Client: A phenylalanine on a strand of NAD kinase lies among the hydrophobic residues of the site my 79-residue minibinder is meant to cover. How does the binder meet it?

The target sequence is: MTAHRNNIYLFYKKNEKILANLSSLHELAEQNGFNIVSTMKEANIIAALGGDGTFLQAVRKSGFRDDCLYAGVTLDEQPSFYCDFNIDEKEKMVEAMTNADIEVRRFPIIEVKVDQNPPFYCLNECTIRSSVIKTLTADVYINDLHFETFRGDGIVIATPTGSTAYNKSINGAVVDPLMDCMQISEIASLNNNTYRTLGSSFILSEQNSLTLRLGSYQNLNPIVGVDNEALNIQQLEKIEVKLHHQKIKTVKLKDNSFWRRVQRTFL

The starting binder is: GLEEKKAELFAMIPEDMRDSMRELLDELAEAMKQGASDEEVWQALMQASIDYEDENGLEPNFDWIYNAAQKGFQVLKAN

In silico complex, binder last:
Amino acid sequence: MTAHRNNIYLFYKKNEKILANLSSLHELAEQNGFNIVSTMKEANIIAALGGDGTFLQAVRKSGFRDDCLYAGVTLDEQPSFYCDFNIDEKEKMVEAMTNADIEVRRFPIIEVKVDQNPPFYCLNECTIRSSVIKTLTADVYINDLHFETFRGDGIVIATPTGSTAYNKSINGAVVDPLMDCMQISEIASLNNNTYRTLGSSFILSEQNSLTLRLGSYQNLNPIVGVDNEALNIQQLEKIEVKLHHQKIKTVKLKDNSFWRRVQRTFL
Amino acid sequence: GLEEKKAELFAMIPEDMRDSMRELLDELAEAMKQGASDEEVWQALMQASIDYEDENGLEPNFDWIYNAAQKGFQVLKAN
């Protein structure tokens, strides 16, 4: 038992099932030497109650902290990529609280810088899409290399854990989260005598950065997606994306590998 | 200029947040003179919007949080 690392913050949106379980969750924590705290700042463990979407919000609202553990708790039987626990399986939570051999996953995240503004992070993906019927046009750089000029509906930059989300639906590859990389996938790219792209997804290692330059083109109000959020950025000229040096740490149950989650969800 | 950047920021935040934002900007301007990094300043600006949402029971809105912080950062850099 580590007396200095026993503070749990419960992150959730009000829901009938969560409210019905709060008393038992408080009792469970107290009986096992943990304290439920009232602010995220006090917490060593942030438990998101709801599913992958709630997990993403908890990570973002807490500031993508590398000094705490995140734990995802689902409310139903649907598959989840960030949640190792289910609210109805309290014995597994007790086992995690009392087991000295808890495994921790470390998930890569991407850092996104828009123009000269402060950066933000994504756990799943950053997307850039046209908000209107007209196509998005951008010069794509890998480091200082003008790699291609993209024209199409949009571009997705996914983390390994995000590879199963939007990236997968547009034919990107599923990527093992043990790999330190990011994947760039095209949404309905146009390839003709004027515009040429690779025509497939590509993967960049942590030593490479991606730059999208949009300022030379008449892009009307592109939408920047940030995991499960959308940003409206005025006069978007440049986006720079790279793998961030810090990772998100989550609690892992031993029999719940990433590939088992992929199998359960898609096969 | 500076006054234009302030007007843009204050137009997008609630009236009851303006006094606390003025105080924060003064504090951060002084912190920058004392060597605070751009990242520390950015995080403090984002936290102000997060705290406002929490105090008023509002749903998280990252679009507003990010853009308010960006405008505040522009004010501090123009100073």

Consultant: That residue is the target's F120. It and the target's L231 lie against F62 and Y66 from binder helix 4. Binder helix 3 reaches the target's P118 at one end of the site and K61 at the other. All the structures, and every gain, loss or tie, are computed estimates rather than measurements.

Client: What does the first step, Y66R in the binder, do?

Consultant: Y66R is predicted to bind far worse. Tyrosine lays its ring against the target's F120 and L231, whereas the arginine variant has no reliable placement. A flexible, charged side chain probably suits that hydrophobic surface poorly.

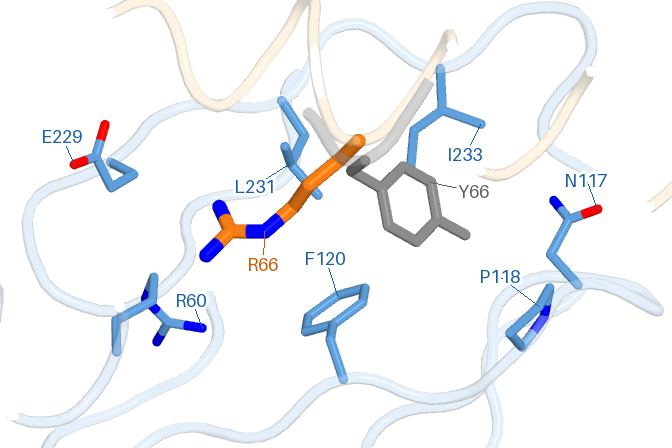
Y66R is overlaid on the earlier pose near target F120 and L231, with the old side chain gray, the new one orange and target residues blue. In every panel, a dashed line is a polar contact in that particular model; a bond that most other predictions lack is treated as absent in the text.

Client: And Y66H?

Consultant: The calculation strongly disfavors it, and the binder's position becomes uncertain. Histidine is aromatic, but its smaller, more polar ring may cover the target's F120 and L231 less well.

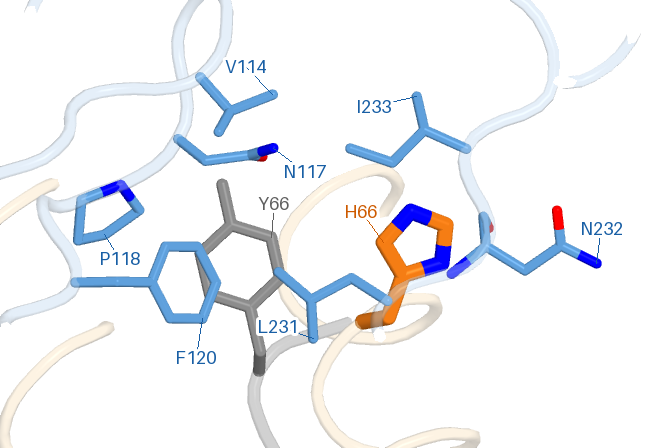
Y66H is shown beside target N117, F120 and L231.

Client: What about Y66F?

Consultant: Y66F is computed to be about neutral, so tyrosine stays. Phenylalanine still rests on the target's F120 and L231 and also touches N117 and I233. The tie suggests that the six-membered ring matters much more than the hydroxyl.

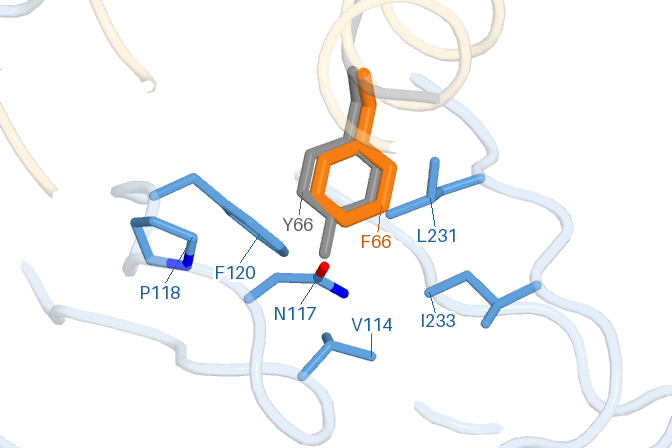
Y66F appears with target N117, F120, L231 and I233.

Client: How does W42Q in helix 3 fare?

Consultant: It is predicted to bind far worse. Tryptophan lies against the target's P118 and hydrogen-bonds to the backbone of P119, while glutamine yields no dependable complex. Glutamine can also donate a hydrogen bond, so the likelier loss is the broad ring face against proline.

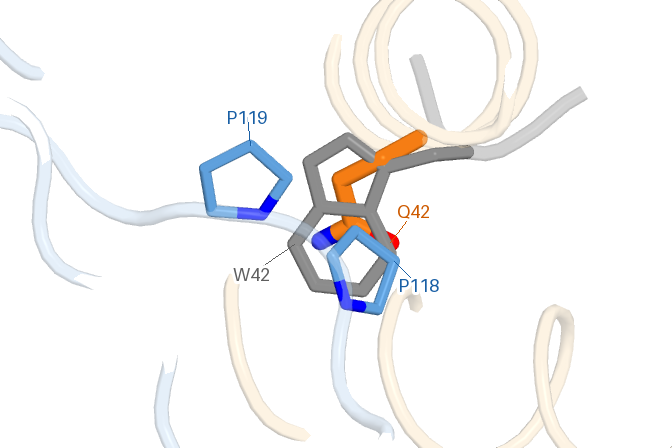
W42Q is drawn next to target P118 and P119.

Client: What happens with D63L in helix 4?

Consultant: This replacement is computed to be highly unfavorable. Aspartate touches the target's L231 and hydrogen-bonds to the backbone of N232; with leucine, no convincing arrangement emerges. Leucine might seem a natural partner for L231, but its side chain cannot hydrogen-bond, which may explain the drop.

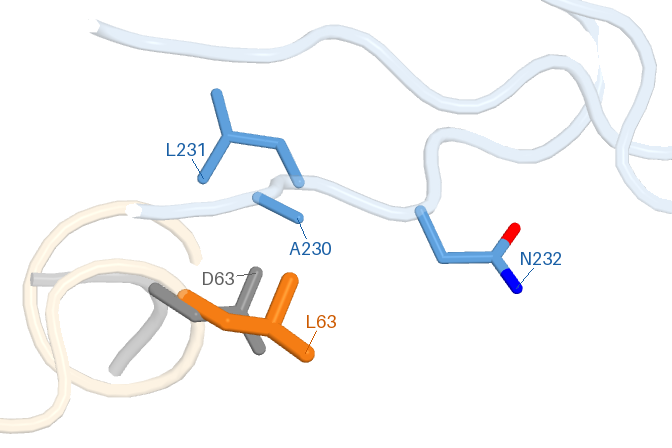
D63L is shown with target A230, L231 and N232.

Client: Back at binder position 66, what does Y66I do?

Consultant: Y66I is heavily disfavored by the calculation, with no trustworthy pose to inspect. Being hydrophobic appears insufficient here: short, branched isoleucine probably cannot span the target's F120 and L231 as a flat ring does.

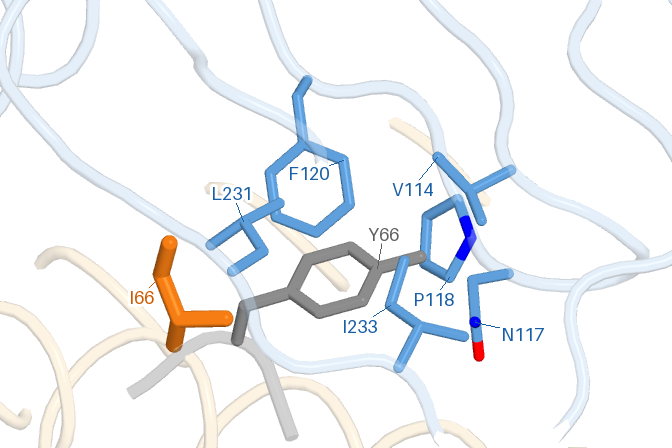
Y66I appears among target V114, F120, L231 and I233.

Client: And Y66Q?

Consultant: It is predicted to bind far worse, and the binder cannot be placed with confidence. A polar amide presumably makes a poor substitute for the ring on the target's F120 and L231. Of these replacements, only phenylalanine matches tyrosine.

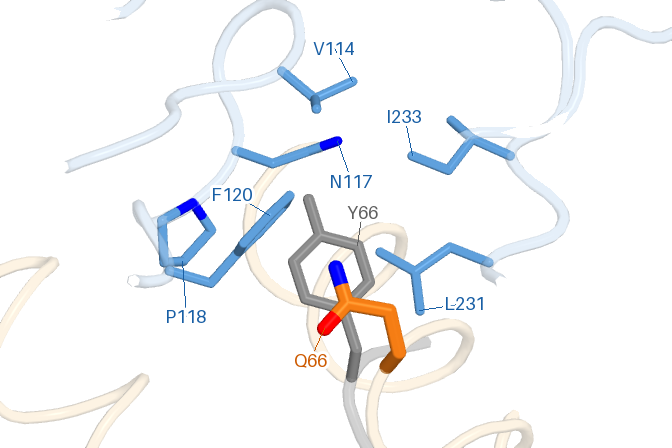
Y66Q is overlaid on the earlier pose beside target N117, F120 and L231.

Client: What about F62M, a turn away on the same helix?

Consultant: F62M is computed to be unfavorable. Phenylalanine nestles among the target's R60, F120, V226, E229 and L231, while the methionine variant has no well-defined position. Methionine is hydrophobic too, but a flexible chain may fill that space less well than a rigid ring.

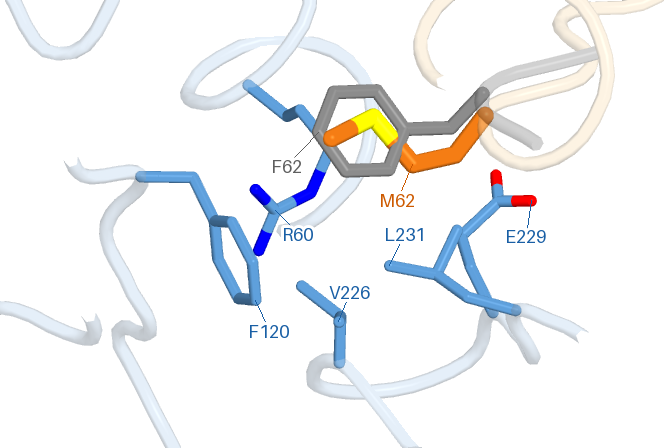
F62M is shown amid target R60, F120, V226, E229 and L231.

Client: How does I50Y in helix 3 compare?

Consultant: I50Y is predicted to bind better and becomes the best design so far. Both side chains lean on the target's K61, and the backbone of binder F62 now hydrogen-bonds to the target's E229. Lysine has a long hydrocarbon stem beneath its charge, which a ring may cover more fully than isoleucine does.

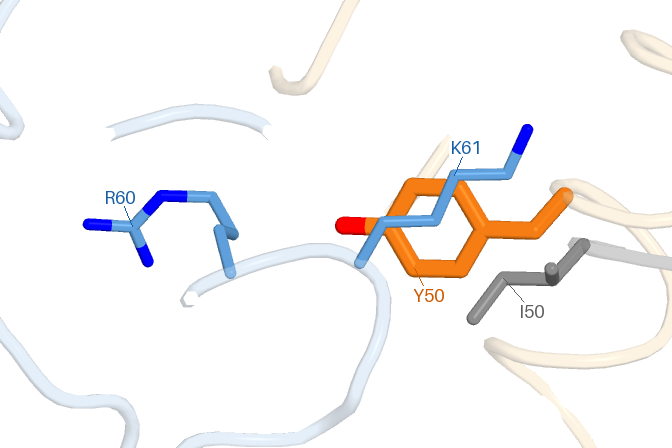
I50Y is drawn beside target R60 and K61.

Client: With that carried forward, what does N67Y in helix 4 do?

Consultant: The calculation favors it, making I50Y+N67Y the best design so far. Tyrosine hydrogen-bonds to the target's N232 backbone, as asparagine does, and adds packing against L231. Elsewhere, binder Q47 gains a hydrogen bond to the target's K61 backbone, binder E53 forms a salt bridge with that lysine, and binder Y50 reaches target R60, although binder Y66 loses a contact with target I233. The benefit plausibly combines added hydrophobic contact with these wider adjustments.

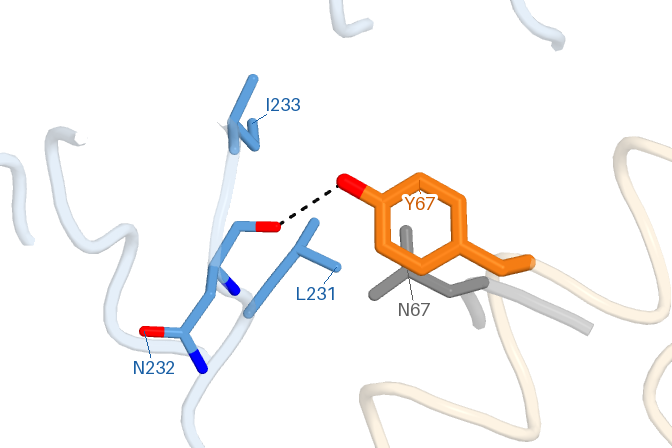
N67Y appears with target L231, N232 and I233.

Client: What comes of Q70A, further along helix 4?

Consultant: Q70A is predicted to bind worse than the best design so far. Glutamine rests against the target's N117 and hydrogen-bonds to it, while alanine hardly reaches it. Binder W42 also loses touch with that asparagine, and binder E39 trades packing on target P119 for a hydrogen bond to Y121. Alanine seems too short to engage this target loop.

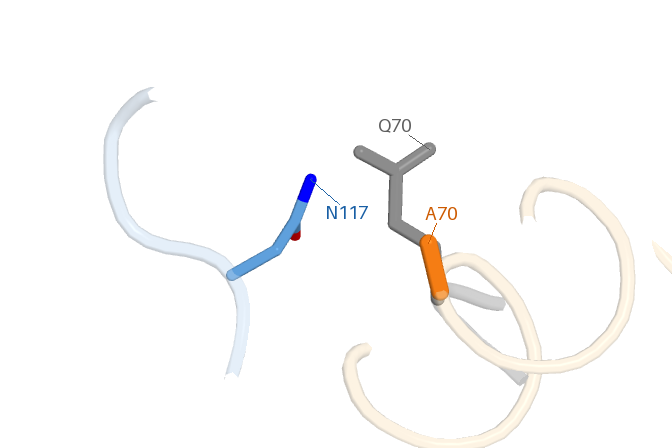
Q70A is shown next to target N117.

Client: And E53P in helix 3?

Consultant: That step is disfavored by the calculation. Glutamate's salt bridge with the target's K61 disappears, and proline makes no lasting contact. Binder Y50 also leaves target R60, and new links from binder E59 to target K61 and binder E39 to target Y121 do not make up the difference. Proline lacks a backbone amide hydrogen, so it may disturb the helix as well as remove the charge.

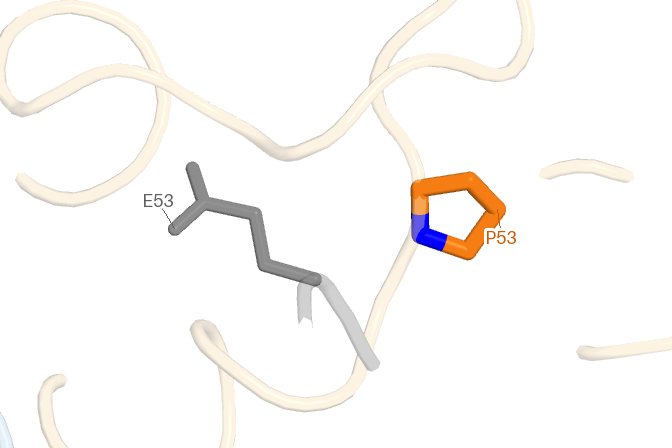
E53P is shown with the old binder overlaid on the new pose and no target residue near enough to draw.

Client: What does W42F do?

Consultant: W42F is computed to be favorable and joins the best design so far. Tryptophan at this stage touches the target's N117 and P118, and phenylalanine keeps only P118. Along helix 3, however, binder E39 gains a hydrogen bond to target Y121, binder Q43 settles against that tyrosine, and binder M46 meets target F120. A smaller ring may let the helix sit closer while preserving the aromatic face that glutamine lacks.

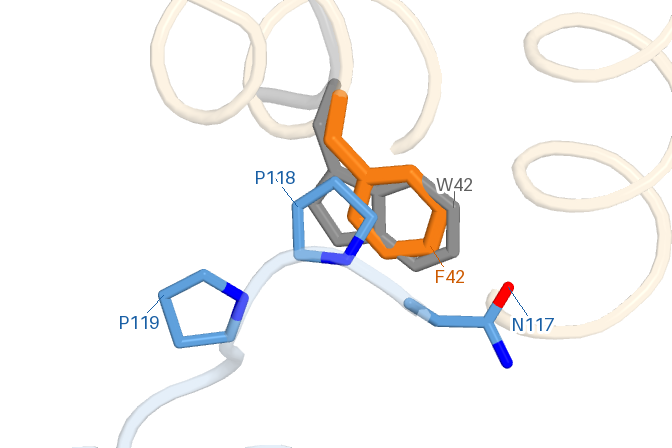
W42F is drawn with target N117, P118 and P119.

Client: How about D26P in helix 2?

Consultant: It is predicted to bind worse. Neither residue contacts the target consistently, so direct contacts do not explain the result. Proline may distort helix 2 and shift the interface: binder M46 leaves target F120, and binder D54 and D63 lose hydrogen bonds to target Y9 and N232, respectively. In exchange, binder D54 pairs with target K61 and binder F62 touches target R60.

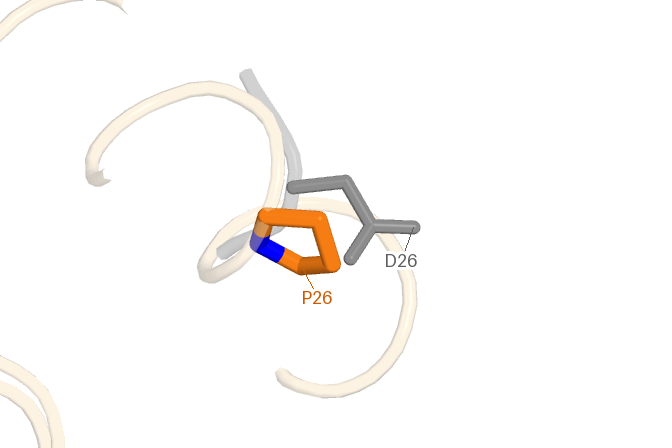
D26P is shown with no target residue close enough to draw.

Client: What is the effect of E53N?

Consultant: The calculation disfavors E53N. Glutamate lies along the target's K61 and forms a salt bridge with it, whereas the shorter, neutral asparagine has no stable partner on the target. Binder E39, M46 and D54 also lose their respective contacts with target Y121, F120 and Y9. Since asparagine and proline both give up the salt bridge, the charge pair probably matters in its own right.

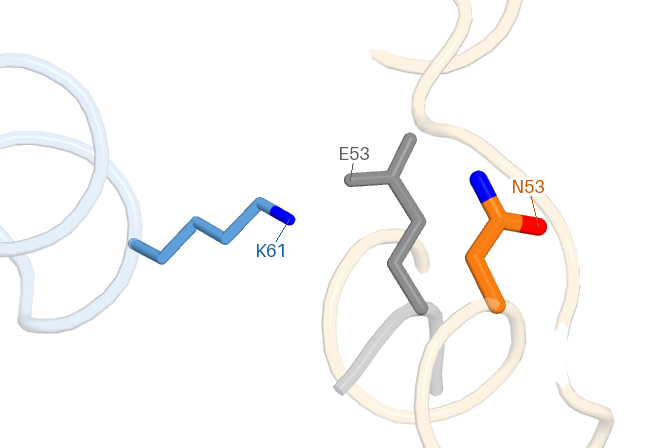
E53N appears beside target K61.

Client: Which design ranks highest overall?

Consultant: W42F+I50Y+N67Y, which is predicted to bind far better than the start and has a confidently modelled interface.

Its sequence is: GLEEKKAELFAMIPEDMRDSMRELLDELAEAMKQGASDEEVFQALMQASYDYEDENGLEPNFDWIYYAAQKGFQVLKAN

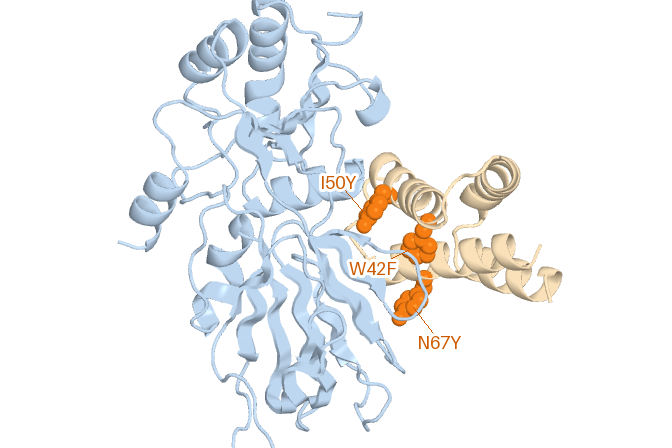
The whole final complex shows the target in pale blue and the binder in pale orange, with the side chains of W42F+I50Y+N67Y as orange spheres.

Client: So what does this target want from a binder?

Consultant: The predictions favor aromatic rings over the target's F120 and L231. In binder helix 4, that means phenylalanine at 62, tyrosine or phenylalanine at 66, and tyrosine at 67, which both packs and hydrogen-bonds. Beside them, they favor aspartate at 63 to hydrogen-bond to the target's N232, and a side chain at 70 long enough to reach the target's N117, as glutamine does.

In binder helix 3, they favor a ring at 42 against the target's P118, with phenylalanine ahead of tryptophan. The target's K61 appears best served by tyrosine at binder position 50 for packing and glutamate at 53 for its charge.

On the binder, the calculations argue against charged, strongly polar or branched aliphatic replacements at 66, methionine at 62, glutamine at 42, leucine at 63 and alanine at 70. They also disfavor removing the charge at 53, and placing proline at helical positions 53 and 26, even though 26 lies away from the target.